Interviewer: What surface of the target does this binder cover?

Designer: The target is the regulatory chain of aspartate carbamoyltransferase from a Candidatus Diapherotrites archaeon. The minibinder covers an exposed beta strand, the helix beside it and the acidic loop that joins them. All structures here are computed, and every change in binding is a model's estimate, not a measurement.

Interviewer: The target sequence is MNKDDIRLTPISNGTVLDHLPVGTALRIIEILGLEKAEDAVTVAINTESKSLGRKDLMFIEGKALTKEEIDKIGLIAENGTMNIIEKKEVKKKEKISLPKQASGLIKCVNPKCITNIESLPTKFTLTQNPLKAKCQYCEKTISGEEIFKAIQ

The binder starts as MSEEEAKELVEKIVERFLEFAKKYKNLKELIIDYDNGDLFVSLSYEKDKNKEVRLSIYISRSSSN

Backbone model:
């Protein structure tokens, strides 16, 4: 397979994630379980970007992202661009944003938290600059890499 | 993301893809290519008689900005 063909292969229907911070595309593969995707997935990591200098870029054939999936991606790739592709055309372009609350998206790292003991849905309050997630049940706060590792 | 973290994630993703592809027993292609510091990984399997499923990862060599 010629790698130039990979870079230039358009998708017909699905999702293109653009303007991603470098390194987040690999994390998104894991978060969305794209190793198990039933259509093509192409990822360009650390590629040139006029606006960012460098970026990640993902082409996900045959998949419309759910609200839950978009929220998970927002935890690590805020300000990225989601392009919805239909019939090889961009039908809609949206900015990926951080939700105010993460409900059921993040596992609490405190093993004594009631959400772990009783298997309850988690709730985290998110704050920015820097990004932090505070558990609403046990008040444990996590940040940065801890958030990514806790996404469920 | 550091270079070591990226390598670890790529290895994990490839391993999971290969485990998933065993379900179909039709792994068609595994390409790992280094070209002037660029890394290209392409994995595919045949899901159905006329449908190939492909995962492609391209990592560009560059200095950090």
């Amino acid at each position: 397979m010629n790698k130039d063909d990979i870079r230039l292969t358009p998708i017909s229907n699905g999702t293109v994630l653009d303007h991603l911070p470098v390194g987040t595309a690999l994390r998104i593969i894991e978060i969305l379980g794209l190793e198990k995707a039933e259509d093509a997935v192409t990822v360009a990591i650390n590629t040139e970007s006029k606006s960012l200098g460098r970026k990640d870029l993902m082409f996900i054939e045959g998949k419309a992202l759910t609200k839950e999936e978009i929220d998970k991606i927002g935890l690590i790739a805020e300000n990225g661009t989601m392009n919805i592709i239909e019939k090889k055309e961009v039908k809609k372009k949206e900015k990926i944003s951080l939700p105010k609350q993460a409900s059921g998206l993040i596992k609490c790292v405190n093993p004594k938290c009631i959400t772990n003991i009783e298997s309850l849905p988690t709730k985290f309050t998110l704050t920015q600059n820097p990004l932090k997630a505070k558990c609403q049940y046990c008040e444990k706060t996590i940040s940065g890499e801890e958030i990514f590792k806790a996404i469920q | 993301m550091s270079e070591e973290e990226a390598k670890e994630l790529v290895e994990k993703i490839v391993e999971r893809f290969l485990e998933f592809a065993k379900k179909y027993k039709n792994l068609k292609e595994l390409i790992i290519d280094y070209d002037n510091g660029d890394l290209f990984v392409s994995l595919s399997y045949e899901k159905d008689k006329n449908k190939e499923v492909r995962l492609s990862i391209y990592i560009s060599r560059s200095s950090s900005n």

How do they fit together?

Designer: The binder's third strand runs along the target's strand, with R54, S56, Y58 and S60 making backbone hydrogen bonds to target V41, V43 and I45. Its helix lies against target L26, I29 and E30, while its K47 and K51 form salt bridges with target E38 and D39.

Interviewer: What does R54P do in the binder?

Designer: It causes a large predicted loss. Binder R54 pairs its backbone with target V41, and the mutant has no reliable docked position. Proline lacks an amide hydrogen and restricts the backbone, so it probably disrupts the strand pairing.

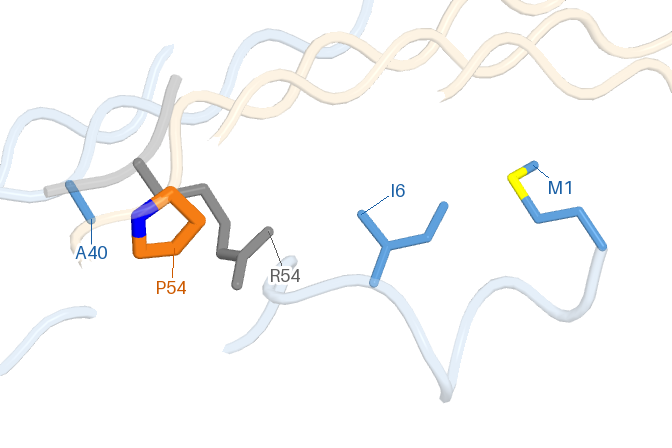
R54P is shown near target M1, I6 and A40, with the old side chain gray, the new one orange and target residues blue. Dashes in these pictures mark polar contacts in a single prediction; some don't hold up in repeat predictions, and the text doesn't count them.

Interviewer: And I13T, E29R and I59V together?

Designer: They are predicted to improve binding. In the binder's helix, I13 rests on target L26 and I29, whereas the smaller threonine only grazes L26. Position 29, in the first strand, has no consistent target contact either way, and V59 keeps isoleucine's contact with target I45. Binder I57 now reaches target V43, although K12 and K51 lose their salt bridges. Smaller side chains may let the strands settle together, but no substitution can take individual credit. This mutant becomes the parent sequence.

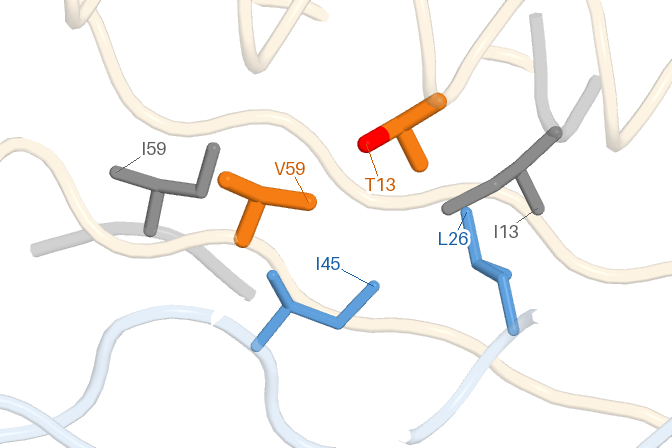
I13T and I59V appear with target L26 and I45, the old binder overlaid on the new pose.

Interviewer: What about R54V, I57Y and S60Q?

Designer: Computed binding drops sharply, leaving no trustworthy pose. All three sit in the pairing strand, where the parent's R54 bonds to target V41, I57 lies against V43, and S60 bonds to I45 and N46. The bulkier tyrosine or glutamine could crowd that seam, though their effects can't be separated from valine's.

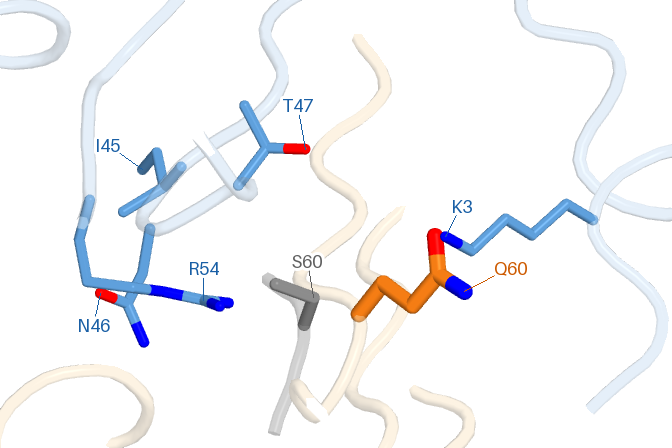
S60Q is shown among target K3, I45, N46, T47 and R54, with the mutant overlaid on the earlier pose.

Interviewer: How does R54P alone fare in this parent sequence?

Designer: Again the modelled interaction gets much weaker. The parent still has the backbone bond to target V41, and the mutant cannot be placed with confidence. That supports the idea that proline is incompatible with the pairing.

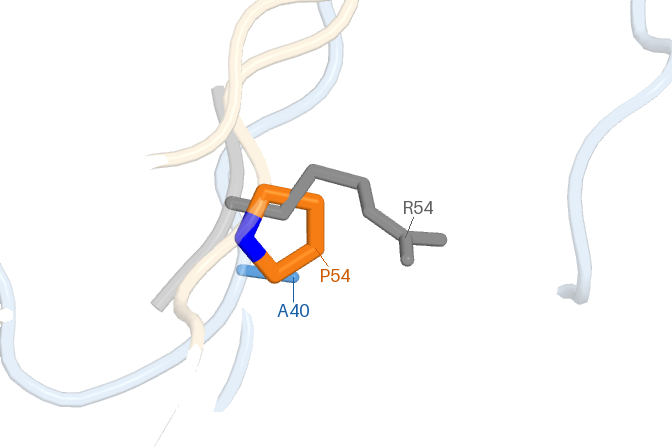
R54P is shown beside target A40.

Interviewer: What happens with L9Q, R16Y and L55I?

Designer: Predicted binding is about the same, so the parent stays. In the helix, L9 has no consistent contact in this parent, and glutamine brushes target G23, L26 and I45. Tyrosine at 16 trades the salt bridge with target E30 for packing on I29, while I55 keeps leucine's contact with target V41. Binder M1 and F20 also gain contacts, so extra packing may offset the missing charge pair.

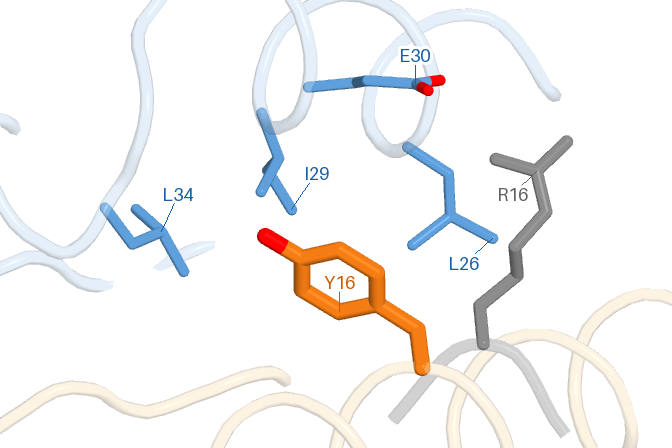
R16Y is shown with target L26, I29, E30 and L34.

Interviewer: And F20V, K51Y and L55A?

Designer: That is a large predicted loss, with no dependable pose. In the parent, helix residue F20 has no stable target contact, K51 only skims target E38, and L55 sits against target V41. Shrinking both phenylalanine and leucine could hollow out the binder's core and its contact with the target strand, but the tyrosine may contribute too.

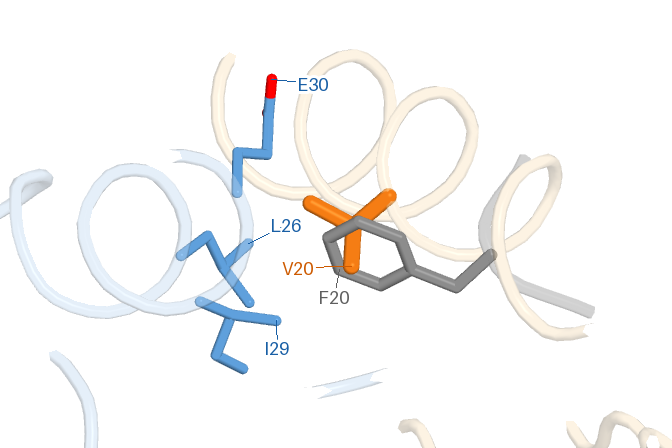
F20V is shown near target L26, I29 and E30.

Interviewer: What does the binder's V41L do?

Designer: Computed binding goes up, and the substitution is carried forward. This position in the second strand makes no lasting target contact as valine or leucine. Binder K23 newly meets target E35, so the longer side chain may adjust packing within the binder, but the contacts offer no direct explanation.

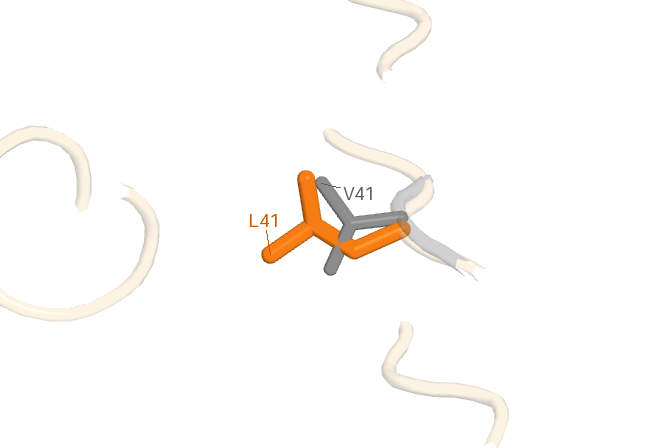
The binder's V41L is shown, with no target residue close enough to draw.

Interviewer: How about R16F, Y45K and V59P?

Designer: They are predicted to impair binding severely. The parent's R16 forms a salt bridge with target E30, its second-strand Y45 bonds to the backbone of target A37, and V59 lies on target I45. The mutant has no credible pose. Another proline in the pairing strand is a plausible cause, although it isn't isolated here.

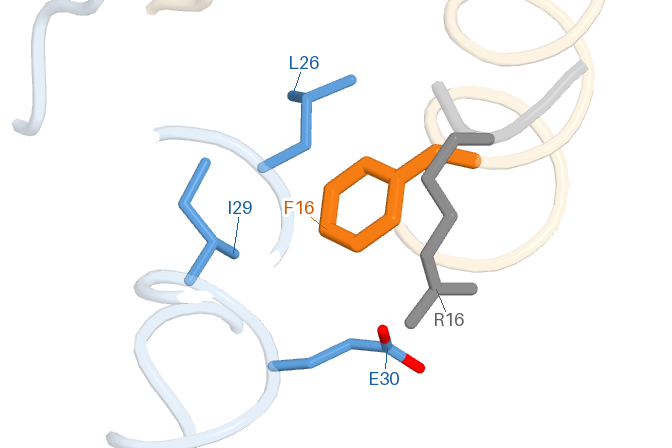
R16F is shown with target L26, I29 and E30.

Interviewer: What comes of S63N?

Designer: There is no real change in computed binding, and serine stays. In the binder's tail, either small polar residue makes only glancing contact with target E48 and R54, which probably leaves little to gain or lose.

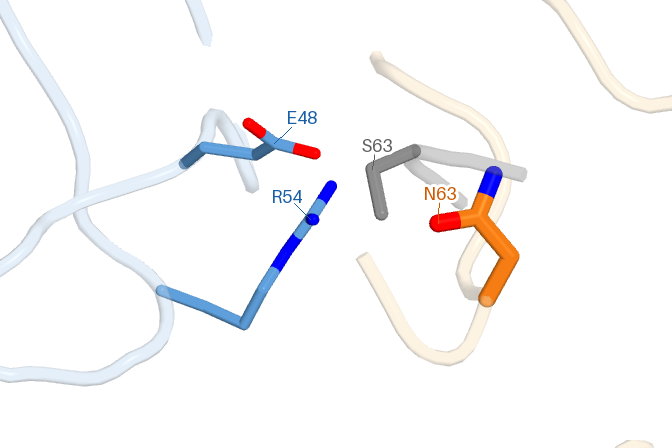
S63N appears near target E48 and R54, the old binder overlaid on the new pose.

Interviewer: And V53M?

Designer: The modelled interaction holds level. Near the start of the pairing strand, valine touches target E38 and D39, while the longer methionine reaches A37, D39 and V41. That extra reach brings no clear advantage, so the parent keeps valine.

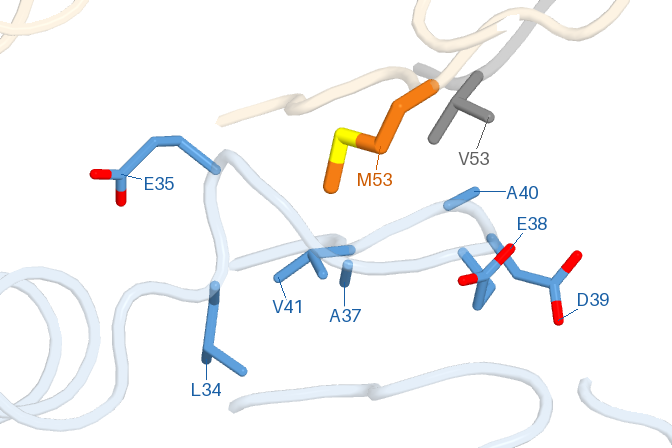
V53M is shown beside target L34, E35 and A37 through V41.

Interviewer: What about L9D, R16Q and S63L?

Designer: Computed binding goes down a long way. In this parent, L9 nestles against target V22, I45 and N46, and aspartate loses those contacts. Glutamine at 16 touches target L26 but gives up the E30 salt bridge, and L63 loses serine's faint contacts. Binder T13 also leaves target L26, while Y45 gains a bond to the E35 backbone. Since an earlier mutant tolerates Q9 and the loss of that salt bridge, I suspect the negative charge beside a largely hydrophobic patch, though no single substitution settles it.

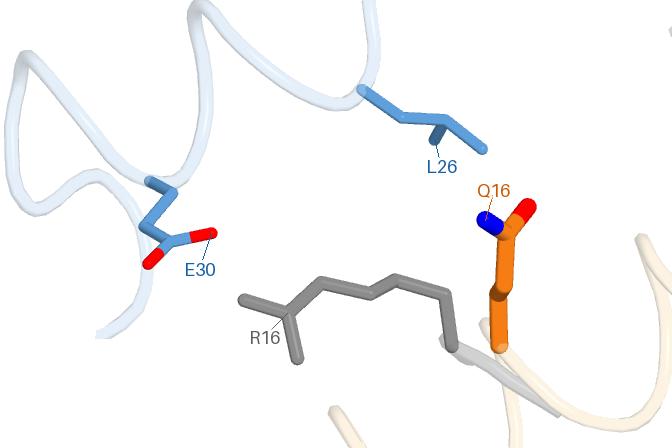
R16Q is shown with target L26 and E30.

Interviewer: And T13V, V59I and S60M?

Designer: The modelled interaction gets weaker. Position 13 shifts from target L26 to I45, and I59 stays on I45. Methionine at 60 keeps the backbone bonds, adds one to target R54, and touches target I6 and T47. Other contacts appear too, but binder L9 loses target N46 and K47 loses its packing on E38. The additions don't explain the result, though added bulk around target I45 may make the fit less comfortable.

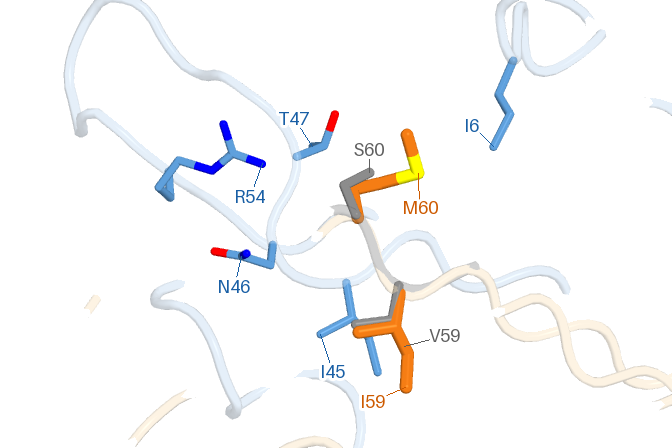
S60M and V59I are shown with target I6, I45, N46, T47 and R54.

Interviewer: What does Y24V do?

Designer: It gives a predicted gain and joins the parent sequence. In the loop after the binder's helix, tyrosine leans on target E35 and hydrogen-bonds to its backbone. Valine keeps only the packing. Binder F20 now reaches target L34 and E35, and R61 gains a backbone bond to target R54. Removing the ring may let the helix sit closer to the target's loop.

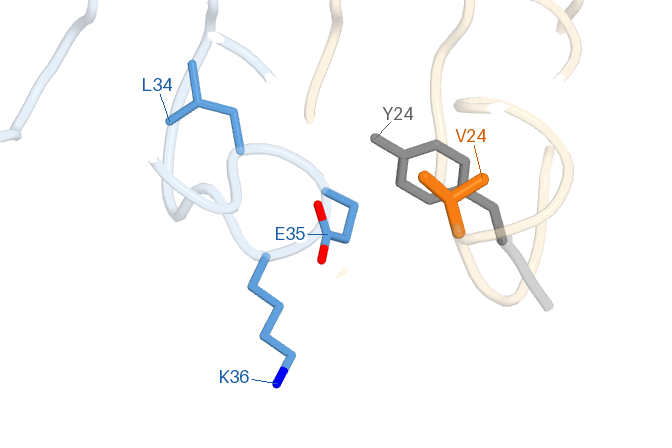
Y24V is shown beside target L34, E35 and K36.

Interviewer: How do A6Y, I31H and D33E fare?

Designer: Computed binding rises, and all three are kept. Early in the helix, alanine has no regular target contact, while tyrosine just reaches target N46. Positions 31 and 33, in the first strand, have no steady contact before or after. Binder K12 gains target L26, and R61 loses its new bond. These modest shifts don't reveal which substitution helps.

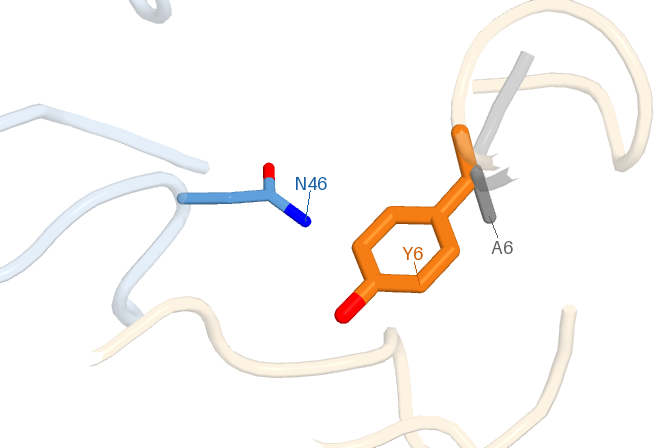
A6Y is shown near target N46.

Interviewer: What about V53I?

Designer: Predicted binding is essentially unchanged, so valine remains. Both branched side chains rest on target D39. Together with the methionine result, this suggests that extra hydrophobic bulk adds little beside the acidic loop.

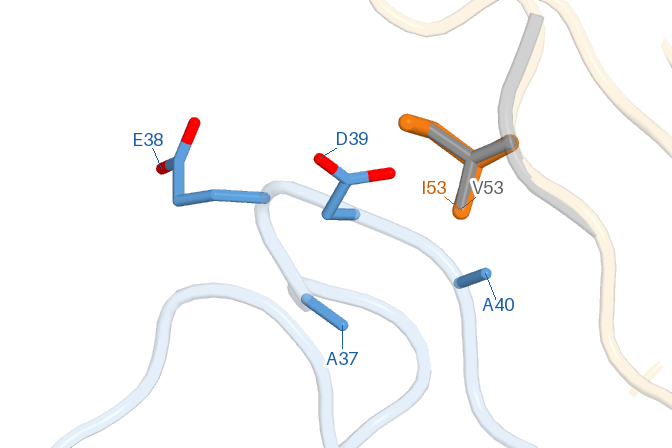
V53I is shown with target A37, E38, D39 and A40.

Interviewer: And F20I?

Designer: There is neither a clear predicted gain nor a loss. Phenylalanine covers target I29, L34 and E35, and isoleucine keeps I29 and E35. Binder E19 is no longer close to the like-charged target E30, while K47 loses its packing on E38. An aromatic ring seems optional here, but the parent retains it.

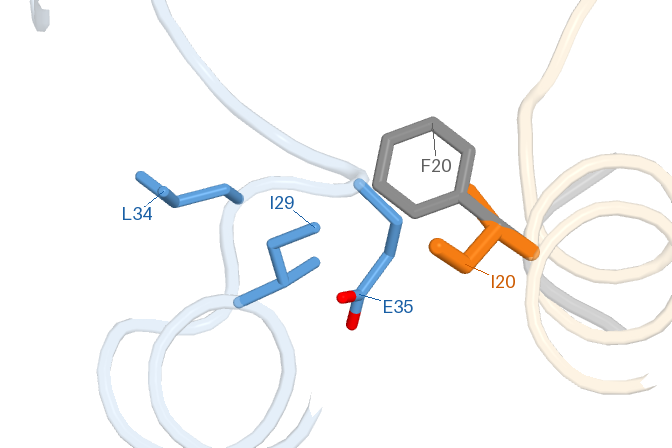
F20I is shown with target I29, L34 and E35.

Interviewer: What does R16K do?

Designer: Computed binding stays about level, and arginine is kept. Lysine likewise lies along target L26 and forms a salt bridge with E30, as suits another long, positive side chain. Nearby, binder F20 shifts from target L34 and E35 to E30, and K12 leaves L26.

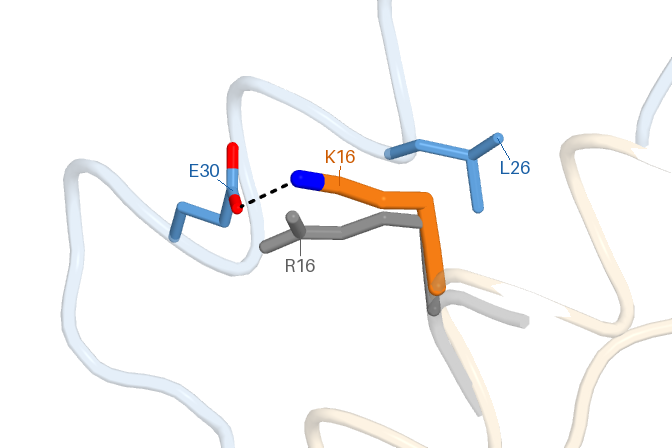
R16K is shown with target L26 and E30.

Interviewer: Which design comes out best overall?

Designer: The one carrying A6Y, I13T, Y24V, E29R, I31H, D33E, V41L and I59V. It has a confidently modelled interface and a large predicted gain over the start.

Its sequence is MSEEEYKELVEKTVERFLEFAKKVKNLKRLHIEYDNGDLFLSLSYEKDKNKEVRLSIYVSRSSSN

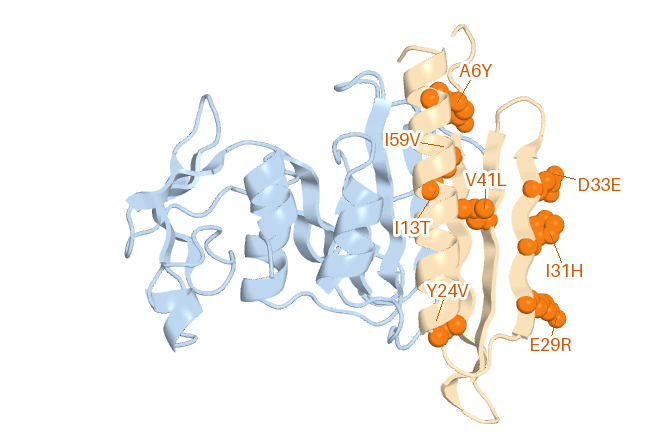
The final complex shows the target in pale blue, the binder in pale orange and the changed side chains as orange spheres.

Interviewer: So what does this target want from a binder?

Designer: The predictions favor an unbroken strand, with binder positions 54, 56, 58 and 60 pairing along target V41, V43 and I45. Between them, aliphatic residues such as L55, I57 and V59 cover those hydrophobic side chains.

On the helix, they favor leucine at 9 against target I45, a compact residue such as threonine at 13 against L26, and a sizeable hydrophobe at 20 near I29. In the following loop, valine at 24 suits target E35 better than tyrosine. Arginine or lysine at 16 complements target E30, though that salt bridge appears replaceable, and K47 and K51 match the acidic E38 and D39.

Above all, the predictions argue against proline in the pairing strand. With less certainty, because these substitutions come in groups, they also disfavor aspartate at 9, shrinking 20 and 55 together, and added bulk at 57 or 60.